Mutational analysis of a minibinder against the S1 motif domain of ribosomal protein bS1

The target was an S1 motif domain from small ribosomal subunit protein bS1 of Chlamydia trachomatis serovar D. Its site spanned several strands and their connecting loops, where aromatic and aliphatic side chains lay among charged and polar ones. All structures and binding effects described here were model predictions, and experiments might show otherwise.

Target sequence: GSDISGVVTKITAFGAFVELQNGIEGLIHVSELSEKPFAKIEDVLSIGDKVSAKVIKLDPDHKKVSLSIK

Starting sequence of the 92-residue helical minibinder: SGGDDEERLLRNVKFVIKLMRKLIKKYEKIIDSLSEEQIEEVKDALRIAKFLLDLVESDDDDSDEIRKLRKELKEIIKKLKKIIKIYEKLNQ

Predicted complex (target, then binder):
Amino acid sequence: GSDISGVVTKITAFGAFVELQNGIEGLIHVSELSEKPFAKIEDVLSIGDKVSAKVIKLDPDHKKVSLSIK
Amino acid sequence: SGGDDEERLLRNVKFVIKLMRKLIKKYEKIIDSLSEEQIEEVKDALRIAKFLLDLVESDDDDSDEIRKLRKELKEIIKKLKKIIKIYEKLNQ
Repeated sequence: GSDISGVVTKITAFGAFVELQNGIEGLIHVSELSEKPFAKIEDVLSIGDKVSAKVIKLDPDHKKVSLSIK
Repeated sequence: SGGDDEERLLRNVKFVIKLMRKLIKKYEKIIDSLSEEQIEEVKDALRIAKFLLDLVESDDDDSDEIRKLRKELKEIIKKLKKIIKIYEKLNQ
């Protein structure tokens, strides 16, 4: 549940990839982007955005983390 | 709490599986005429499905629900890879 910071590197229909420190890759799932309805992910985030996100699940072995910005 | 976060992750994974199955069904019908933009969507889906499978596999809880989601993600990955393989064969 900790907040961590990263930069959006790719936006897809299913979520946004975020580059974090130490080679850790984050994914903000499409349903974790906003509490408000939105038409497209691009309406909420852009590539290059700095985000502060909450950790939902960490996989330290594969350096992956599921994130929320809600 | 950790339990709430786990259920939230699993709901998110189920939602994405549903979206990916719709994508697969749609693009299998037009596999001979997929555009570059459409194949990029398939490649994006594959990258996300592999990401989610790693997260679900890292869970030390081996419940029936988690095992089912792992199997569904593996099936999705196989189908997405097949679409990409067919596209590459047709377009070299």

The first candidate changed binder phenylalanine 51 to leucine and leucine 55 to alanine, both in helix 2. Phe51 had rested against target Phe17, Glu25, Gly26, Leu27, Lys64 and Val65, and Leu55 against target Lys64 and Ser66. The variant showed greatly reduced predicted binding and could not be placed reliably on the target. Shrinking both side chains probably removed too much hydrophobic surface.

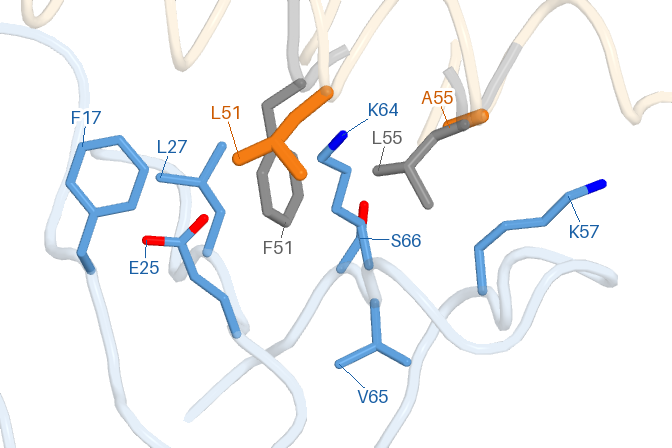
Phenylalanine 51 to leucine and leucine 55 to alanine near target Phe17, Leu27 and Lys64, with old side chains gray, new ones orange and target residues blue. Dashes in these pictures mark polar contacts in a single prediction; the text counts only contacts that most of the models share.

Alanine 45 to glycine, beside target Phe14, was paired with leucine 55 to aspartate, beside target Lys64 and Ser66. These mutations rendered the modelled binder less adherent. Gly45 only grazed Phe14, while Asp55 formed hydrogen bonds with target Lys57 and Ser66 but approached target Asp59. Lost packing and charge repulsion may have outweighed the new bonds.

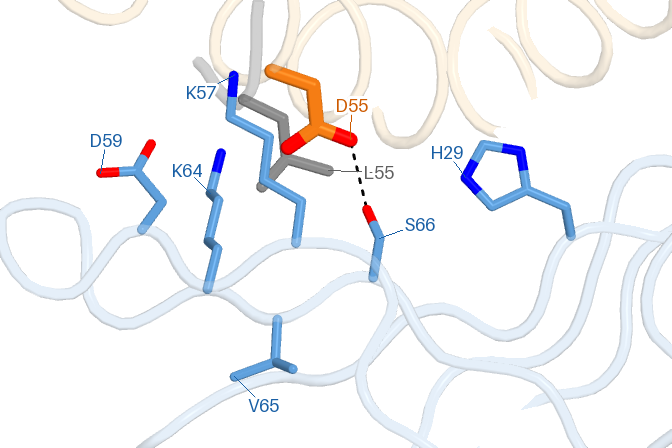
Leucine 55 to aspartate near target Lys57, Asp59 and Ser66.

Phenylalanine 51 to valine replaced the ring lying between target Phe17 and Val65, while aspartate 59 to alanine altered a binder loop residue that skimmed target Lys57. The prediction flagged a large possible loss of affinity. No dependable bound arrangement emerged, perhaps because valine could not span the strands as the ring had.

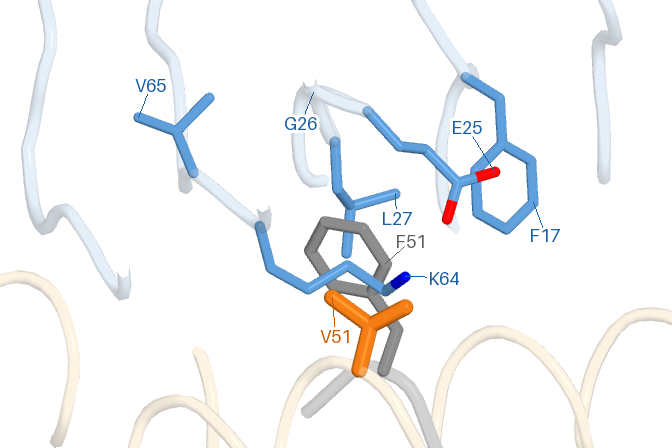
Phenylalanine 51 to valine near target Phe17, Leu27 and Val65.

The next candidate combined leucine 19 to tyrosine, where helix 1 met target Phe14, with phenylalanine 51 to glutamate, over target Glu25 and Leu27. Set against the parent sequence, its computed binding was far inferior. Its position on the target was uncertain, but a carboxylate would plausibly be costly on a partly hydrophobic patch that already held an acid.

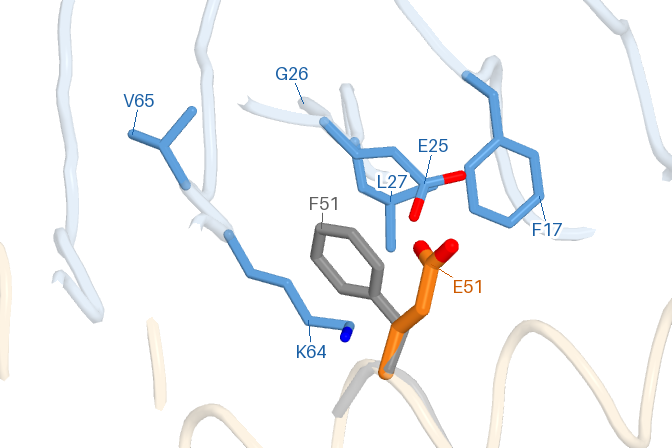
Phenylalanine 51 to glutamate, overlaid on the parent's pose, near target Phe17, Glu25 and Leu27.

Arginine 8 to lysine was tested with aspartate 59 to asparagine. Arg8, in helix 1, had formed a salt bridge with target Glu32 and a hydrogen bond with target Ser68, whereas binder Asp59 scarcely reached target Lys57. According to the model, the pair likely diminished binding. Lys8 kept the bridge and met target Ile56, and Asn59 remained marginal. The lost bond to Ser68, which arginine's broader tip had supplied, was a possible cause.

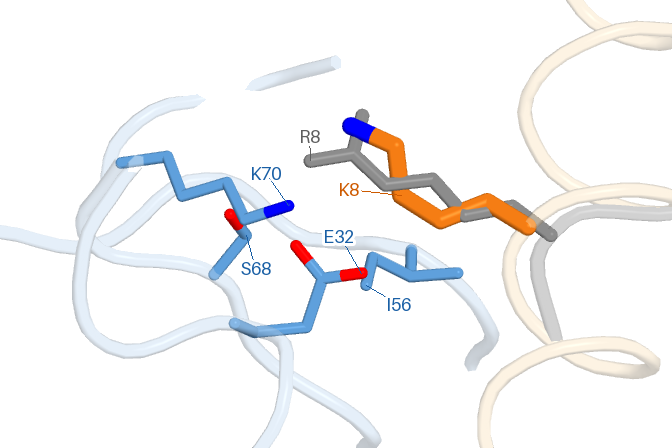
Arginine 8 to lysine near target Glu32, Ile56 and Ser68.

Aspartate 44 to histidine altered a helix 2 residue that bridged to target Lys10 and touched target Thr12. This variant showed sharply reduced predicted binding. His44 retained the contact with Thr12 but lost the salt bridge. Since the mutation stood alone, it suggested that a negative charge opposite Lys10 was important, and that a largely neutral ring could not replace it.

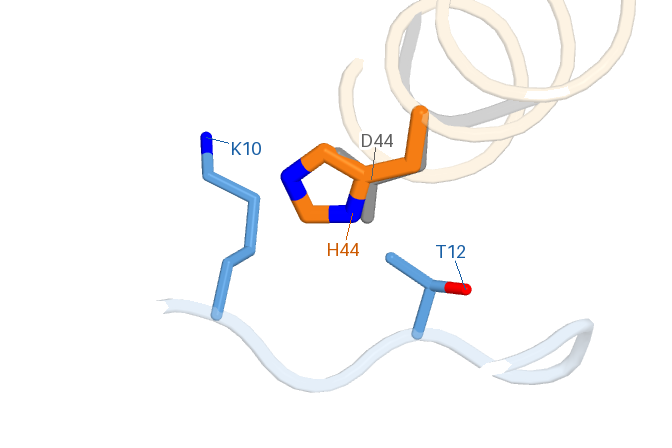
Aspartate 44 to histidine near target Lys10 and Thr12.

Arginine 47 to phenylalanine came with serine 58 to lysine. Arg47, in helix 2, had lain on target Phe17 and paired with target Glu25, while loop residue Ser58 touched target Asp59. The changes left the modelled binder much less adherent. Phe47 kept both neighbours without the salt bridge, and Lys58 bridged to target Asp61. Binder Phe51, Leu52 and Asp54 all lost packing, suggesting that helix 2 sat less snugly.

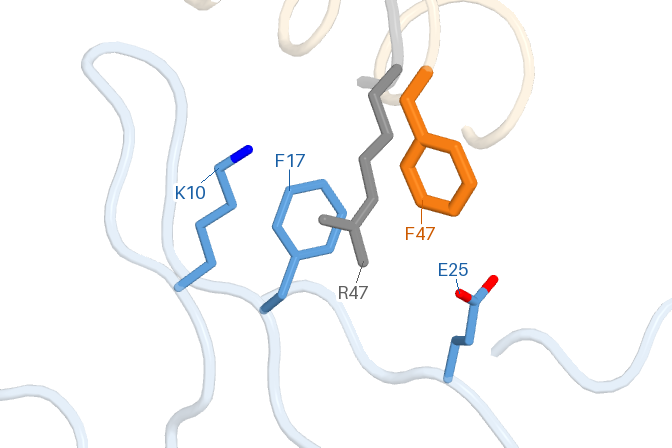
Arginine 47 to phenylalanine near target Phe17 and Glu25.

Arginine 8 to histidine and asparagine 12 to alanine changed two helix 1 partners of target Glu32; Asn12 had also hydrogen-bonded with target His29 and Ser31. A possible loss of affinity was predicted. His8 offered Glu32 a hydrogen bond in place of the salt bridge, and Ala12 touched only His29. The thinner polar network may have been responsible, although neither mutation was isolated.

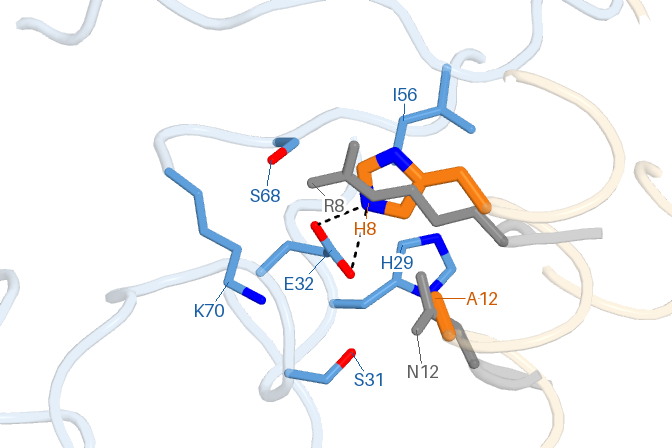
Arginine 8 to histidine and asparagine 12 to alanine near target His29, Ser31 and Glu32.

Another candidate joined asparagine 12 to glutamate, facing target His29, Ser31 and Glu32, with aspartate 44 to leucine, facing target Lys10 and Thr12. Compared with the parent sequence, its predicted binding was far poorer, and no convincing complex was obtained. Leucine could not pair with Lys10, and glutamate may have repelled Glu32.

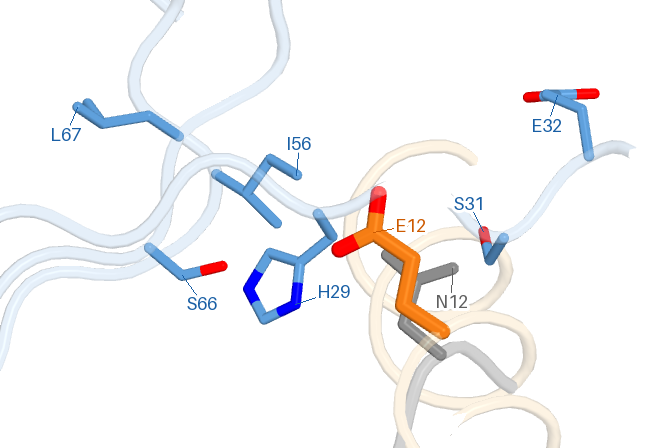
Asparagine 12 to glutamate near target His29, Ser31 and Glu32.

Arginine 47 to alanine shortened the side chain that met target Phe17 and Glu25. The model indicated that this likely had little effect on binding. Ala47 still touched Phe17, so the salt bridge to Glu25 appeared dispensable, unlike that made by binder Asp44.

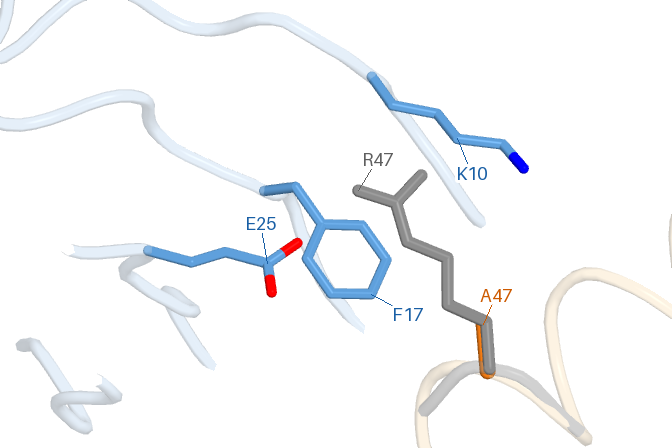
Arginine 47 to alanine near target Phe17 and Glu25.

Asparagine 12 to serine placed a smaller polar group opposite target His29, Ser31 and Glu32. The variant showed reduced predicted binding. Ser12 kept hydrogen bonds to Ser31 and Glu32 but lost the backbone hydrogen bond with His29 and the packing against Glu32. Binder Leu52 and Asp54 also lost contacts, so a shift across the interface may have contributed.

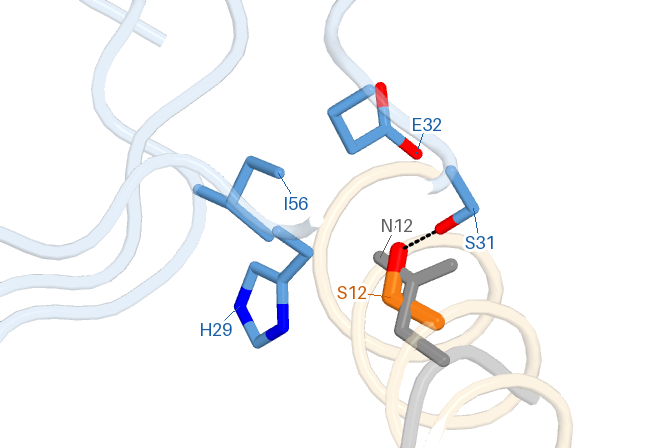
Asparagine 12 to serine near target His29, Ser31 and Glu32.

Arginine 47 to methionine and phenylalanine 51 to asparagine replaced residues that shared target Phe17 and Glu25. Together they made the binder far less adherent in the model, leaving its placement unresolved. Because position 47 had tolerated alanine, loss of the aromatic ring was the likelier cause.

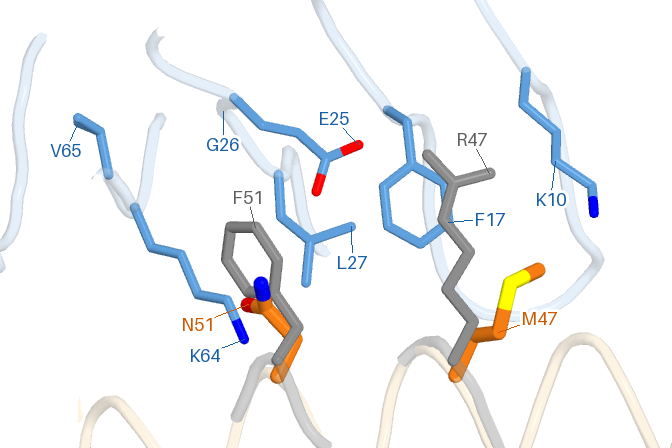
Phenylalanine 51 to asparagine and arginine 47 to methionine near target Phe17, Glu25 and Leu27.

Leucine 55 to methionine was combined with serine 58 to asparagine. Leu55 had contacted target Lys64 and Ser66, and Ser58 target Asp59. The prediction flagged a possible gain in affinity, and this candidate became the parent sequence. Met55 lay against target Lys57, Asp59 and Lys64 and made a backbone hydrogen bond with Lys57, while Asn58 had no lasting contact. The long, flexible, uncharged methionine may have suited this charged edge, though the two mutations were not separated.

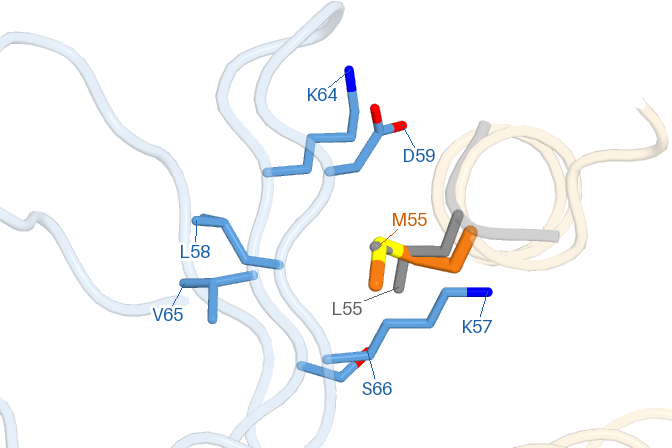
Leucine 55 to methionine near target Lys57, Asp59 and Lys64.

On this new parent, aspartate 5 to asparagine neutralised a helix 1 residue resting on target Ile56. Its computed binding was practically indistinguishable from the parent's. Asn5 kept the same contact, which apparently did not depend on charge.

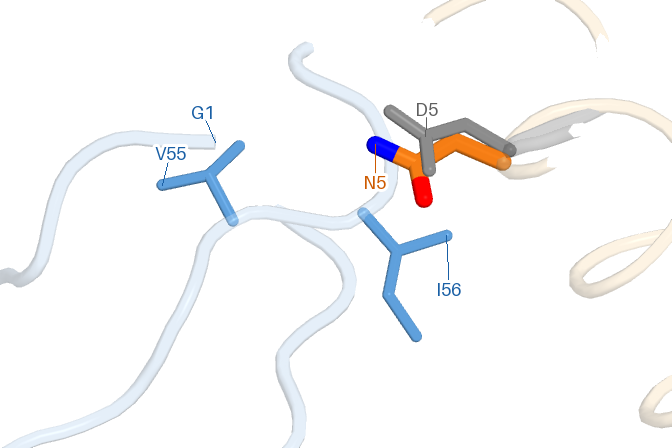
Aspartate 5 to asparagine near target Ile56.

Arginine 47 to valine again replaced the partner of target Phe17 and Glu25. By the model's account, it likely weakened binding. Val47 still touched Phe17, but binder Phe51 lost target Gly26 and binder Met55 lost target Lys64. Since alanine had shed the same salt bridge harmlessly in the earlier parent, valine's branched shape, which suits helices less well, may have disturbed its neighbours.

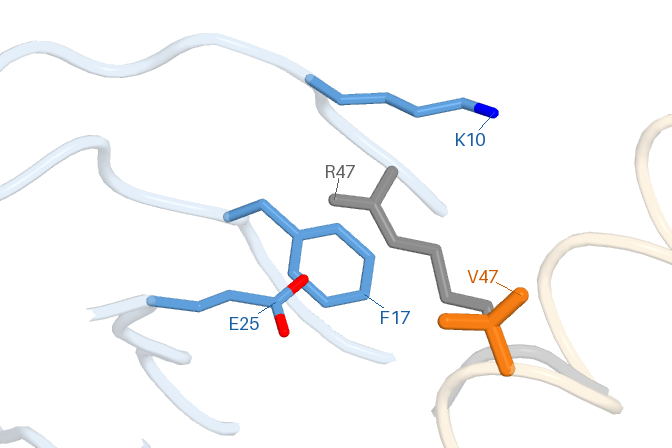
Arginine 47 to valine near target Phe17 and Glu25.

Asparagine 12 to proline replaced the amide that hydrogen-bonded with target Ser31 and Glu32. The variant showed essentially unchanged predicted binding. Pro12 rested on target His29 and Glu32 without those bonds, and binder Arg8 lost its links to target Glu32 and Ser68. New packing by binder Leu9 and Phe15 may have compensated, but the contacts did not fully explain this tolerance of a residue that usually strains helices.

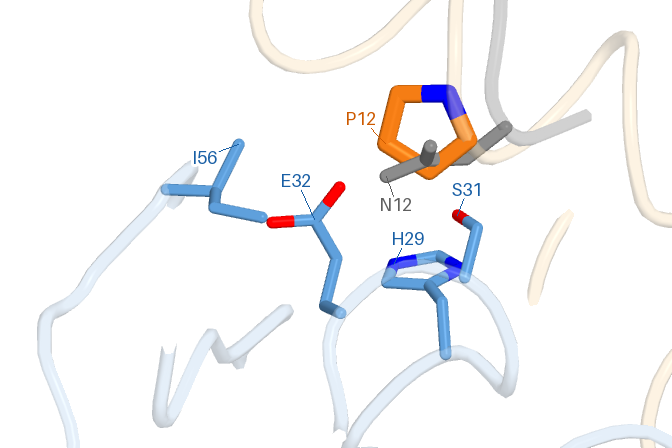
Asparagine 12 to proline near target His29 and Glu32.

Arginine 47 to tryptophan, opposite target Phe17 and Glu25, accompanied leucine 52 to tyrosine, at a helix 2 position then touching target His29. The pair rendered the modelled binder less adherent. Trp47 kept both neighbours without the salt bridge, and Tyr52 added target Leu27. However, binder Ile48 lost target Thr12, and binder Phe51 lost target Glu25 and Gly26, suggesting that the added bulk displaced existing packing.

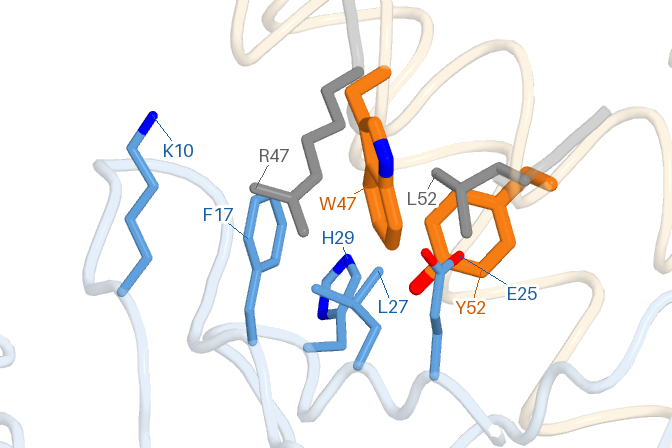
Arginine 47 to tryptophan and leucine 52 to tyrosine near target Phe17, Glu25, Leu27 and His29.

Isoleucine 48 to valine trimmed a helix 2 residue surrounded by target Thr12, Phe14, Phe17 and Leu27. A possible gain in affinity was predicted, and the mutation entered the parent sequence. Val48 touched only Phe14 and Phe17, while binder Phe51 regained a contact with Phe17 that had been lost when Met55 and Asn58 were introduced. The smaller side chain may have let the neighbouring ring settle more closely.

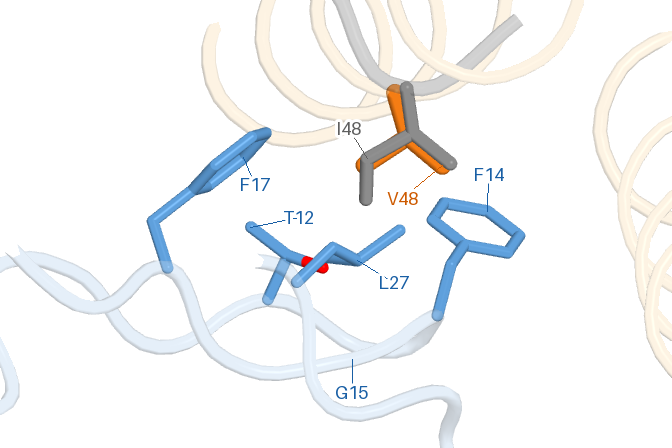
Isoleucine 48 to valine near target Thr12, Phe14, Phe17 and Leu27.

Asparagine 12 to alanine, opposite target His29, Ser31 and Glu32, was paired with leucine 90 to valine, a helix 3 position without a persistent target contact. Set against the parent sequence, predicted binding was about equal, and neither mutation was retained. Ala12 touched only His29 and Val90 stayed clear of the interface, again suggesting that the hydrogen bonds of Asn12 were not essential.

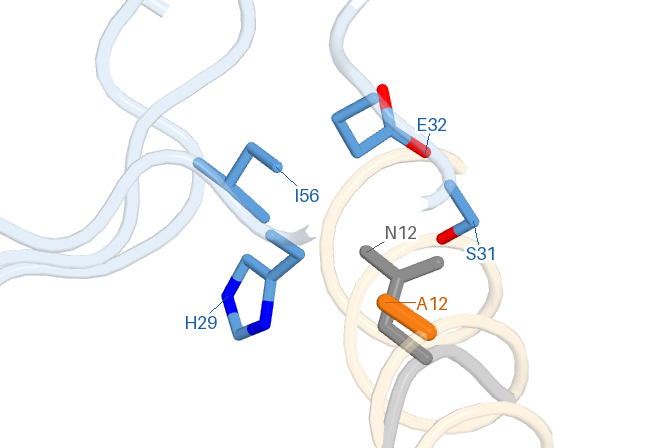
Asparagine 12 to alanine near target His29, Ser31 and Glu32.

The best design overall carried isoleucine 48 to valine, leucine 55 to methionine and serine 58 to asparagine. Its predicted binding was far better than that of the starting sequence, and its interface was modelled with confidence.

Final sequence: SGGDDEERLLRNVKFVIKLMRKLIKKYEKIIDSLSEEQIEEVKDALRVAKFLLDMVENDDDDSDEIRKLRKELKEIIKKLKKIIKIYEKLNQ

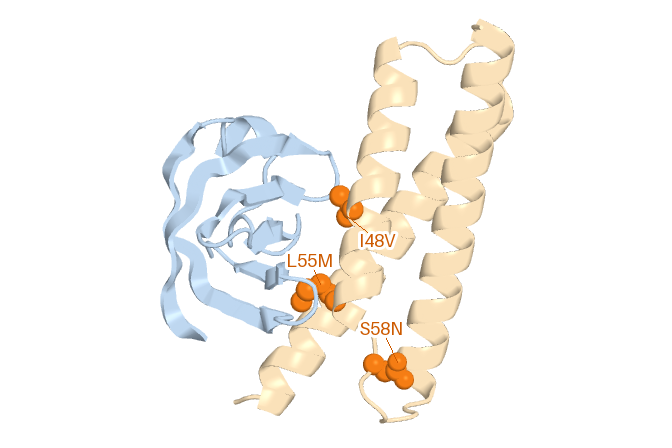
The final complex, with the target pale blue, the binder pale orange and side chains differing from the start as orange spheres.

Overall, the predictions favored a hydrophobic centre, with binder Val16, Leu19, Met20, Leu23 and Ala45 around target Phe14, and a compact Val48 and aromatic Phe51 against target Phe17. Every candidate lacking Phe51 fared far worse, although each carried a second mutation. At the edges, they favored aspartate at binder position 44 opposite target Lys10 and, on evidence from paired mutations, methionine at 55 along target Lys57 and Lys64 and arginine at 8 near target Glu32. Position 47 accepted arginine or alanine, and position 12 was permissive in later parents, despite the earlier penalty for serine. The predictions argued against valine at 47 and, less directly, against large rings there or acidic residues at 12, 51 and 55, where the target presented acids of its own.